# Designing a nanobody against a Halolactibacillus alkaliphilus eL8/eL30/eS12/Gadd45 domain protein

Target, the ribosomal protein eL8/eL30/eS12/Gadd45 domain-containing protein: MSNEQKILNLVGLATRARCAVFGEDQILKTIRNKEAKLVLLASDIGANTGKTLTDKSIYYGIPCRTFVEEAQLSQAVGKSRRVAVAITDAGFAKKMLSLLD

Starting nanobody, numbered sequentially rather than by an antibody scheme: QVQLQESGGGVVGPGGSLRLACAFSGRTFSNFDMAWFRQTPGEERDFVAAIFYGDGLTSYGDFVEGRFTITRDNAKNTVNLQMNFLKPEDTADYYCAAFDVTAPGGGLDYWGQGTQVTVSS

Modelled complex:
Amino acid sequence: MSNEQKILNLVGLATRARCAVFGEDQILKTIRNKEAKLVLLASDIGANTGKTLTDKSIYYGIPCRTFVEEAQLSQAVGKSRRVAVAITDAGFAKKMLSLLD
Amino acid sequence: QVQLQESGGGVVGPGGSLRLACAFSGRTFSNFDMAWFRQTPGEERDFVAAIFYGDGLTSYGDFVEGRFTITRDNAKNTVNLQMNFLKPEDTADYYCAAFDVTAPGGGLDYWGQGTQVTVSS
Repeated sequence: MSNEQKILNLVGLATRARCAVFGEDQILKTIRNKEAKLVLLASDIGANTGKTLTDKSIYYGIPCRTFVEEAQLSQAVGKSRRVAVAITDAGFAKKMLSLLD
Repeated sequence: QVQLQESGGGVVGPGGSLRLACAFSGRTFSNFDMAWFRQTPGEERDFVAAIFYGDGLTSYGDFVEGRFTITRDNAKNTVNLQMNFLKPEDTADYYCAAFDVTAPGGGLDYWGQGTQVTVSS
């Protein structure tokens, strides 16, 4: 099984644990207040939103990674139109980073 | 078919300790992320702790504040939750959960029937 699918399953678990935040404005809030421990971007995220999230993550020192397409991310959390997620728990973030890097 | 059986719940005084156990059967245990959640009547389940497949990394809900430790034993197909310095606020039904890391679409989840922990003043 691919590391991408393992990470998608972890995003699903983090969502159930209420350690996953969606929506550009809400994600930006978690970046600015340092609650975000990892920001994941869909590979097909719109250029404007992707740049905003990447730039703010870099500014606040939050790891930021691109991995799967929006459709896969949305399916993993039982939602639609999810192009990004912030993981707010260090343990989940550490595990996801170990699979990304 | 995954089956989860919790045990170790009970009644303790404030500051006491309990050790919960969760026995897993029916599938390959090492392919699962394991977690504990807790629930009080009329509330959503709260995340307590997780221990991830493979490397044994862990995560804890903020309210744990270093008081609980989750462990897994892949040889015995068990997950344990050591709970120390218990407070009345920890009173809840505690559920073992298993999340299949190999399933597409975010995985299937399995839940035990729960074990009651009561911390009485």

All structures and binding outcomes here are computed predictions, not measurements.

## Design 1: T58V and S59G

In the nanobody's CDR2, T58 only grazes target G91, while S59 hydrogen-bonds to target D89 and rests against G91 and F92. The pair ranks far worse than the start, and the complex cannot be placed reliably. Losing the serine hydroxyl is a plausible cause, though valine may contribute.

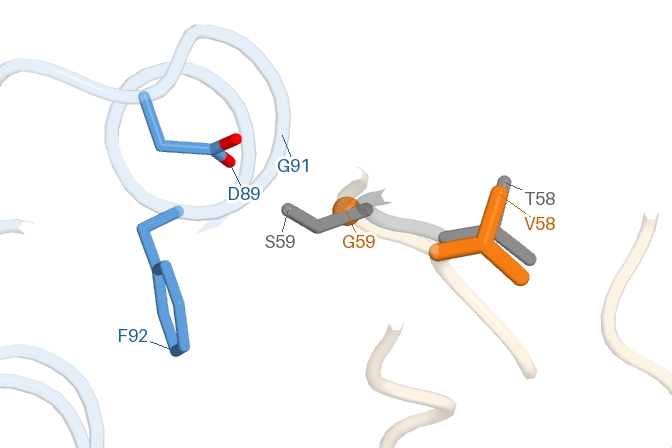
S59G and T58V near target D89, G91 and F92, with old side chains gray, new ones orange and target residues blue. Each close-up shows one of several predicted models, with close polar atoms joined by dashes; the text goes by what most predictions agree on, which may be fewer bonds.

## Design 2: F52N

F52 in CDR2 sits against target L10, G91, F92 and K95. Asparagine here is predicted to weaken binding greatly. The nanobody shifts, N52 only brushes target N9, and neighboring Y53 loses its hydrogen bonds to target K6 and K95. A small polar side chain probably cannot fill this largely hydrophobic spot.

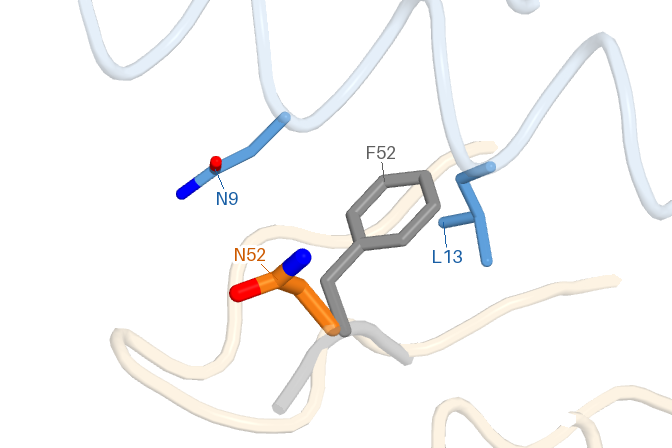
F52N near target N9 and L13, with the old binder overlaid on the new pose.

## Design 3: S59K, F99I and P104L

Besides replacing S59, the partner of target D89, this design alters CDR3, where F99 lies against target L13 and R16 and P104 grazes Q5. The predicted effect is strongly negative. No dependable pose emerges, so the contacts cannot show which change is responsible.

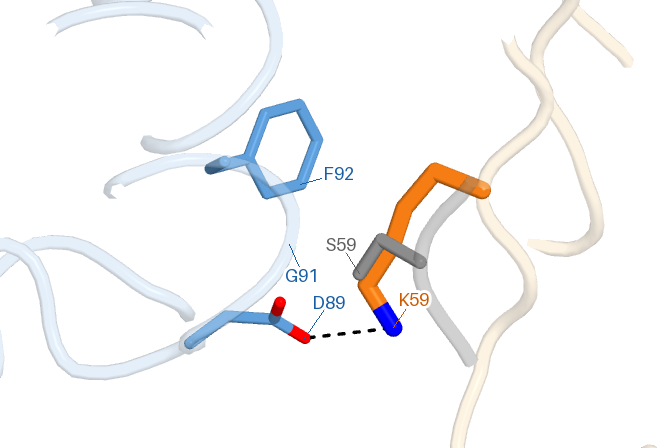
S59K beside target D89, G91 and F92.

## Design 4: D33R

D33 in CDR1 makes light contact with target L10 and L13. With arginine, the design ranks far worse and its pose is uncertain. The likely problem is fitting a long, positively charged side chain into a small space beside two leucines.

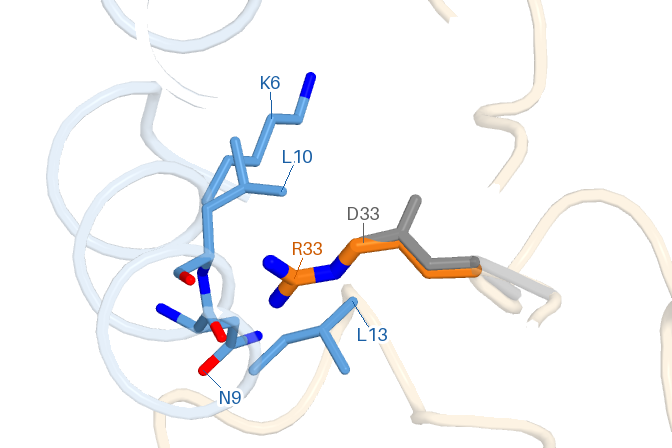
D33R, overlaid on the earlier pose, near target K6, N9, L10 and L13.

## Design 5: L57M and G105S

L57 in CDR2 leans on target K95, and G105 in CDR3 skims Q5, Q75 and A76. Together the changes are predicted to weaken binding. M57 extends to target K94 and S105 meets Q75, but the G106 backbone loses its hydrogen bond to target N9, and D55 and S59 each lose some packing. The added contacts apparently do not make up for disturbing existing ones.

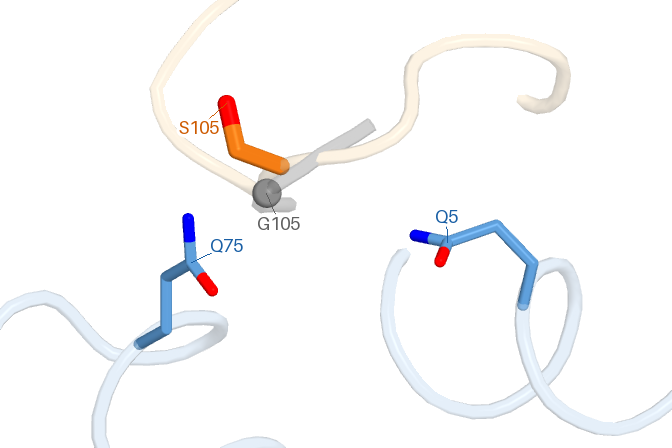
G105S beside target Q5 and Q75.

## Design 6: Y53W, F99H and V101M

Y53 in CDR2 lies against target K6 and K95, hydrogen-bonding to K6 and, through the backbone, to K95. In CDR3, F99 contacts target L13 and R16, and V101 makes a backbone hydrogen bond to N9.

This combination ranks better and becomes the working design. W53 gives up the bond to K6 but reaches target L99. H99 stays on L13 and hydrogen-bonds to R16 and the N9 backbone. M101 keeps the backbone bond and adds packing with K6, N9 and L10. Fuller coverage of the target's first helix probably helps, though no change can be credited individually.

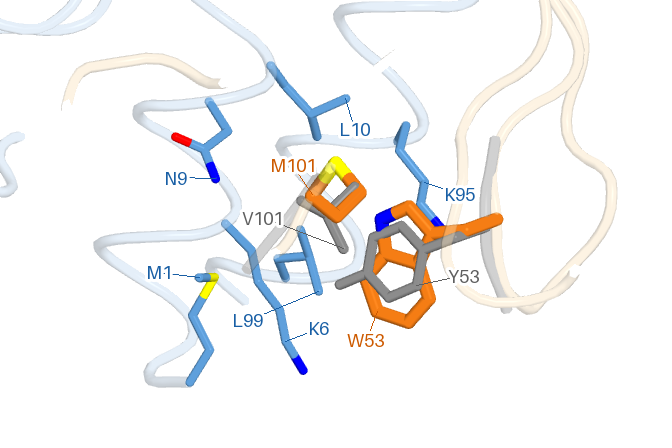
Y53W and V101M among target K6, N9, L10, K95 and L99.

## Design 7: H99W, G105L and D109K

Within CDR3, H99 hydrogen-bonds to target N9 and R16, G105 lightly touches the region around Q75, and D109 forms a salt bridge with R16. The predicted effect of replacing them is negative. L105 reaches target L8, Q75 and A76, but W99 lacks the histidine's hydrogen bonds, G106 loses its bond to N9, and K109 puts a positive charge beside R16. Both repulsion and the missing bonds could be at work.

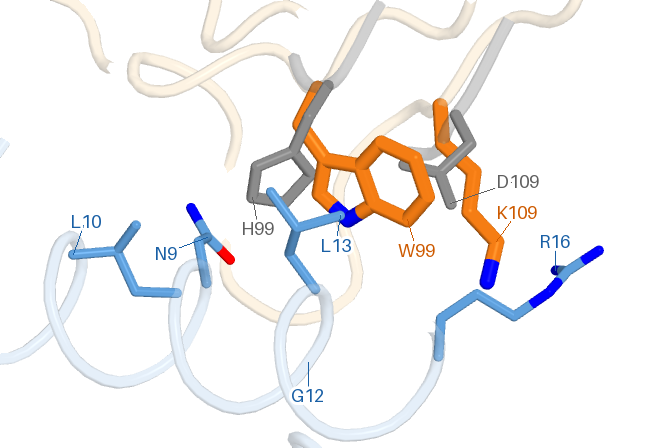
H99W and D109K near target N9, L13 and R16.

## Design 8: D55Y, L57I and G105S

D55 in CDR2 forms a salt bridge with target K95, L57 contacts K94 and K95, and G105 grazes Q5, N9, Q75 and A76. The result ranks far worse than the working design. I57 adds contact with target G91, but Y55 finds no lasting partner, S105 makes only faint contact, and W53 leaves target L99. Losing the charge pair with K95 is a reasonable suspect, though it is not tested alone.

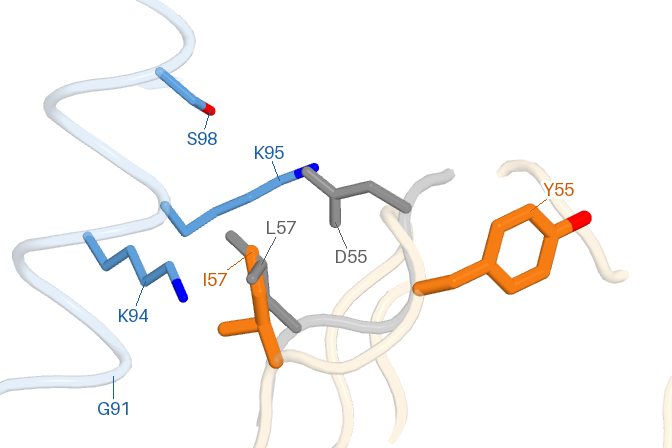
L57I and D55Y near target G91, K94, K95 and S98.

## Design 9: T58S

The nanobody's T58 has just a glancing contact with target G91. Serine leaves predicted binding about the same, and the change is not kept. S58 makes the same faint contact, suggesting that threonine's methyl group does little for the interface.

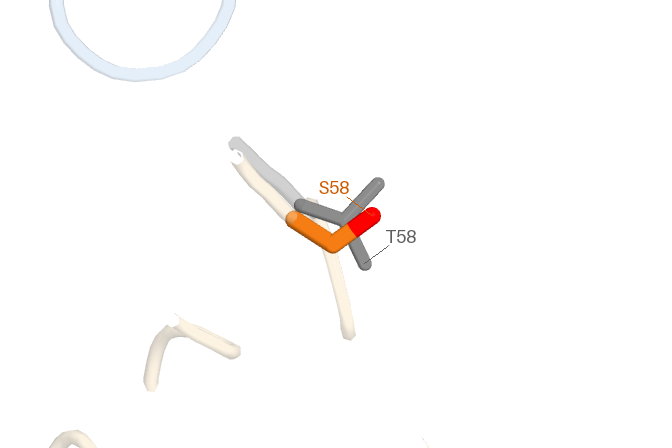
T58S, with no target residue close enough to draw.

## Design 10: D55T and D109S

The nanobody's D55 and D109 form salt bridges with target K95 and R16, respectively. Swapping both for neutral residues is predicted to weaken binding sharply, and no trustworthy pose remains. Removing both charge pairs may be too costly, but this does not show that each is needed.

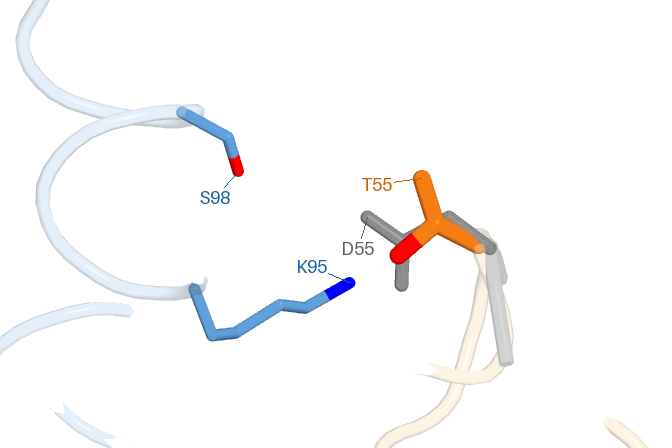
D55T, overlaid on the earlier pose, near target K95 and S98.

## Design 11: D33L, F52Q and W53S

The nanobody's D33 now rests on target L13, while F52 and W53 together cover K6, L10, G91, F92, K95 and L99. This design ranks far worse, with no well-defined binding mode. Trading both rings for smaller polar side chains probably strips away central packing, and the role of L33 cannot be separated.

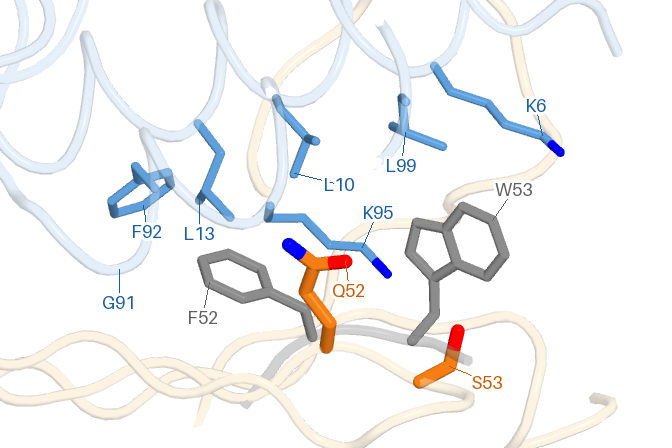
F52Q and W53S, overlaid on the earlier pose, near target K6, L10, F92, K95 and L99.

## Design 12: S59F, G106P and D109L

The nanobody's S59 hydrogen-bonds to target D89, the G106 backbone bonds to N9, and D109 pairs with R16. Here the predicted effect is strongly negative. In a shifted pose, F59 meets target L10, F92 and K95, P106 lies against G12, T15, R16 and A76 to G78, and L109 stays on R16. All of those original polar links are gone, and F52 leaves target G91 and F92. The new hydrophobic contacts seem to come at the expense of the original fit.

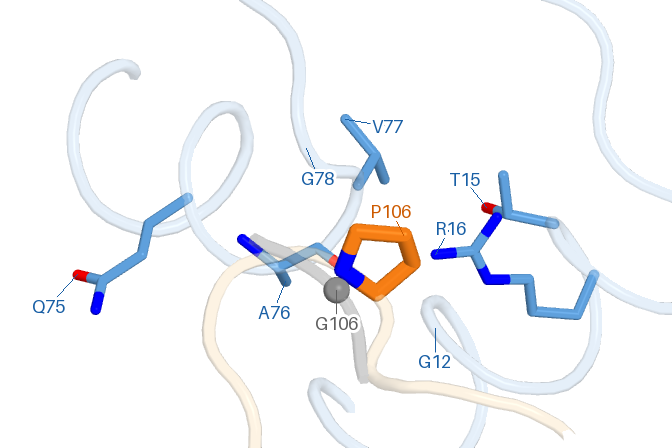
G106P near target G12, T15, R16 and A76 to G78, with the old binder overlaid on the new pose.

## Design 13: T58N

This design returns to T58, at the nanobody's fringe near target G91. It ranks about level with the working design, which stays in place. N58 still only skims G91, and M101 loses contact with target L10. Position 58 appears to tolerate small polar residues.

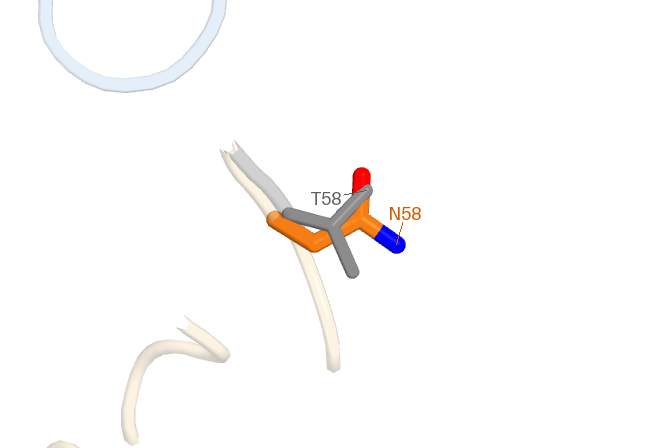
T58N, with no target residue near enough to be shown.

## Design 14: F52Q and S59L

The nanobody's F52 and S59 both contact target G91 and F92, with S59 also bonding to D89. Changing the pair is predicted to weaken binding substantially. The pose moves: Q52 hydrogen-bonds to the backbone of target K6, L59 lies against F92 and K95, and W53 loses its backbone bond to K95. The shift resembles that with F52N, suggesting that the phenyl ring helps seat the nanobody.

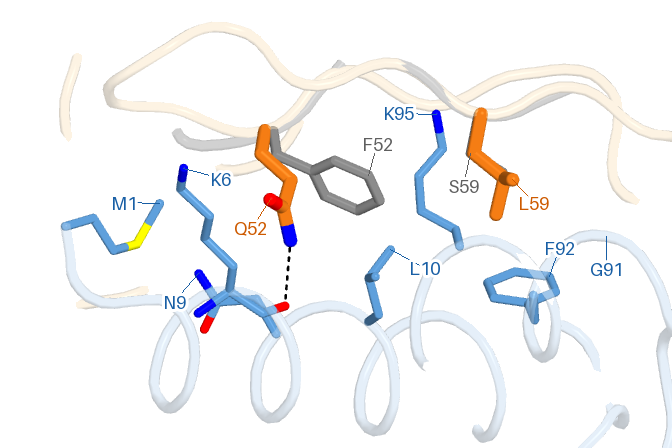
F52Q and S59L near target K6, L10, F92 and K95, with the old binder overlaid on the new pose.

## Design 15: G56S

G56 in CDR2 has no persistent contact with the target. Serine is predicted to strengthen binding and joins the working design. S56 has no steady partner either, although G106, over in CDR3, gains a backbone hydrogen bond to target R16. Local contacts do not explain the gain; serine might steady the CDR2 loop.

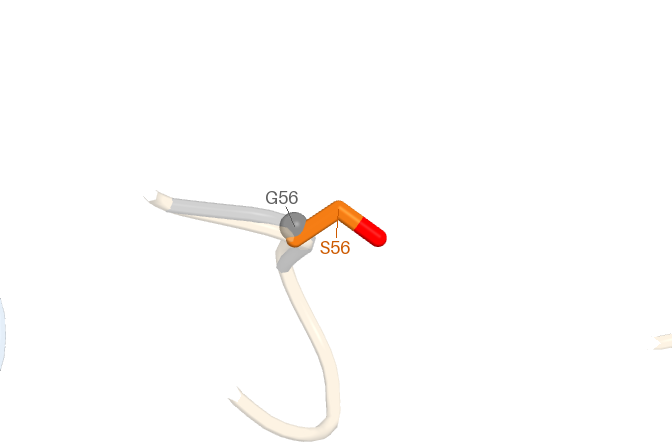
G56S, with no target residue within drawing range.

## Design 16: A103K

A103 in CDR3 makes a backbone hydrogen bond to target N9. The lysine version ranks worse. That bond survives, but the longer side chain gains nothing, and elsewhere F37 loses target A17, S59 loses G91, and H99 loses its bond to R16. The cause is unclear, though extra positive charge may suit this basic target surface poorly.

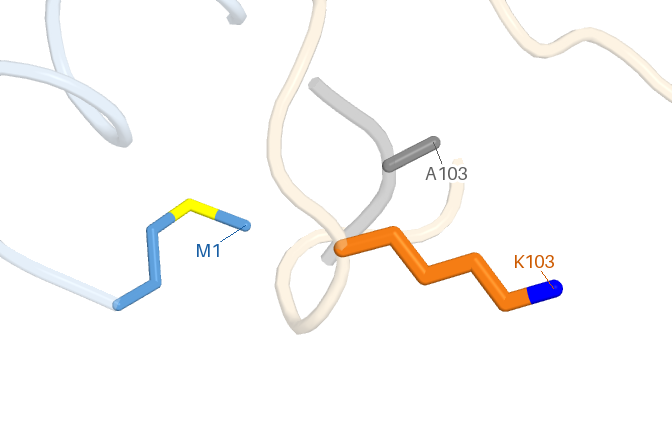
A103K near target M1, with the old binder overlaid on the new pose.

## Design 17: P104T and D109T

In CDR3, P104 brushes target Q5, and D109 lies against R16 in a salt bridge. The predicted effect is positive, and both threonines enter the working design. T104 lightly touches Q5 and N9, T109 stays against R16 without the charge pair, and framework F37 gains contact with R16. H99 loses its bond to R16 and its packing with N9.

The contacts offer no clear reason for the gain, though replacing proline might let the loop settle differently. The R16 salt bridge is evidently dispensable in this setting, which makes D55T the stronger suspect in design 10.

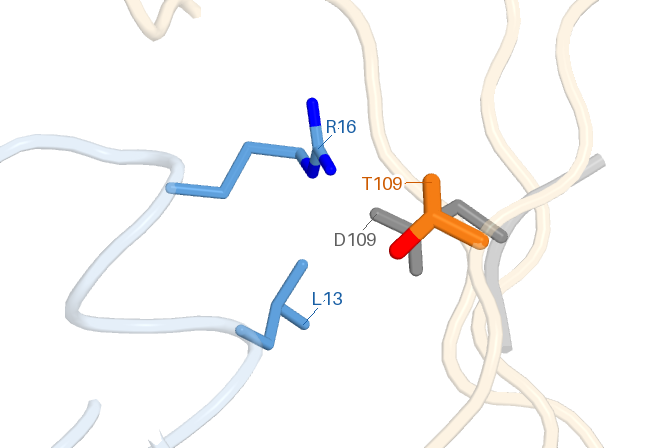
D109T beside target L13 and R16.

## Design 18: F52V and M101H

The nanobody's F52 and M101 both contact target L10, with F52 also covering G91, F92 and K95, and M101 covering K6 and N9. The design ranks far worse and yields no reliable pose. Valine may be too small to replace the ring, and histidine may fit less well than flexible methionine, but their effects cannot be told apart.

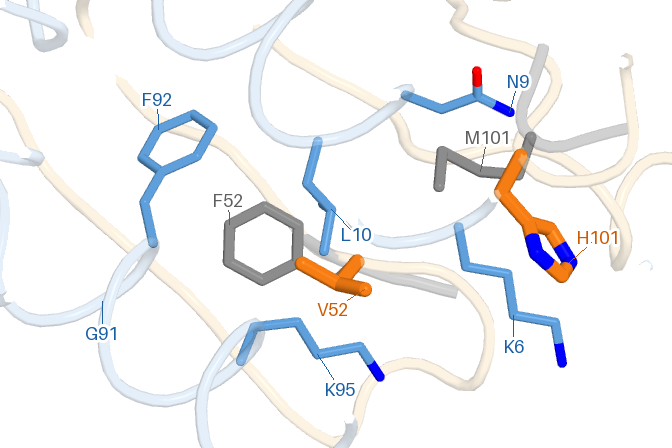
F52V and M101H, overlaid on the earlier pose, near target K6, N9, L10, F92 and K95.

## What the predictions favor for this target

Design 17 is the best overall, carrying Y53W, G56S, F99H, V101M, P104T and D109T. It ranks far better than the start, and its interface is predicted with confidence.

Final sequence: QVQLQESGGGVVGPGGSLRLACAFSGRTFSNFDMAWFRQTPGEERDFVAAIFWGDSLTSYGDFVEGRFTITRDNAKNTVNLQMNFLKPEDTADYYCAAHDMTATGGGLTYWGQGTQVTVSS

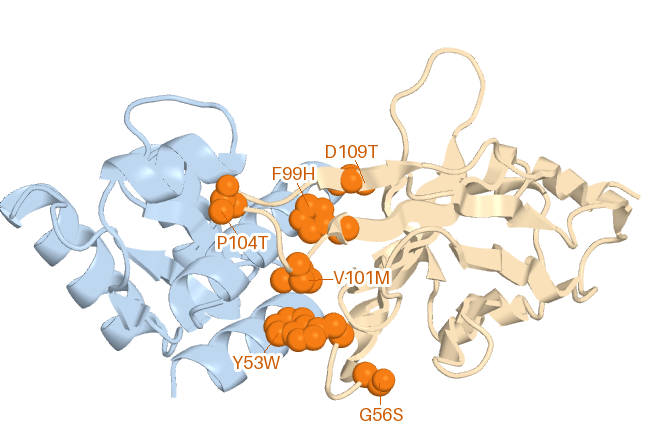
The final complex, with the target pale blue, the binder pale orange and side chains that differ from the start as orange spheres.

The predictions favor large hydrophobic side chains where the target's first and last helices meet, around L10, G91, F92, K95 and L99. The nanobody supplies F52 and W53, with M101 alongside. Every design replacing F52 ranks far worse, including the one that changes nothing else.

Around that patch, the favored arrangement has acidic D55 at target K95 and small, hydroxyl-bearing S59 at target D89, although neither is changed in isolation. CDR3 holds target N9 through backbone hydrogen bonds from positions 101, 103, 106 and 107, while H99 bonds to the N9 backbone and covers L13. The framework, never varied here, contributes aromatic F37 and F47 around target A17, and acidic E44 and D46 at target R18.

Serine is favored at nanobody position 56, position 58 accepts small polar residues, and neutral threonine suffices at 109 when paired with T104. The predictions argue against shrinking F52 and against long, positively charged side chains at 33 or 103. With less certainty, because the changes come in groups, they also disfavor lysine at 109 and replacing the glycines at 105 and 106.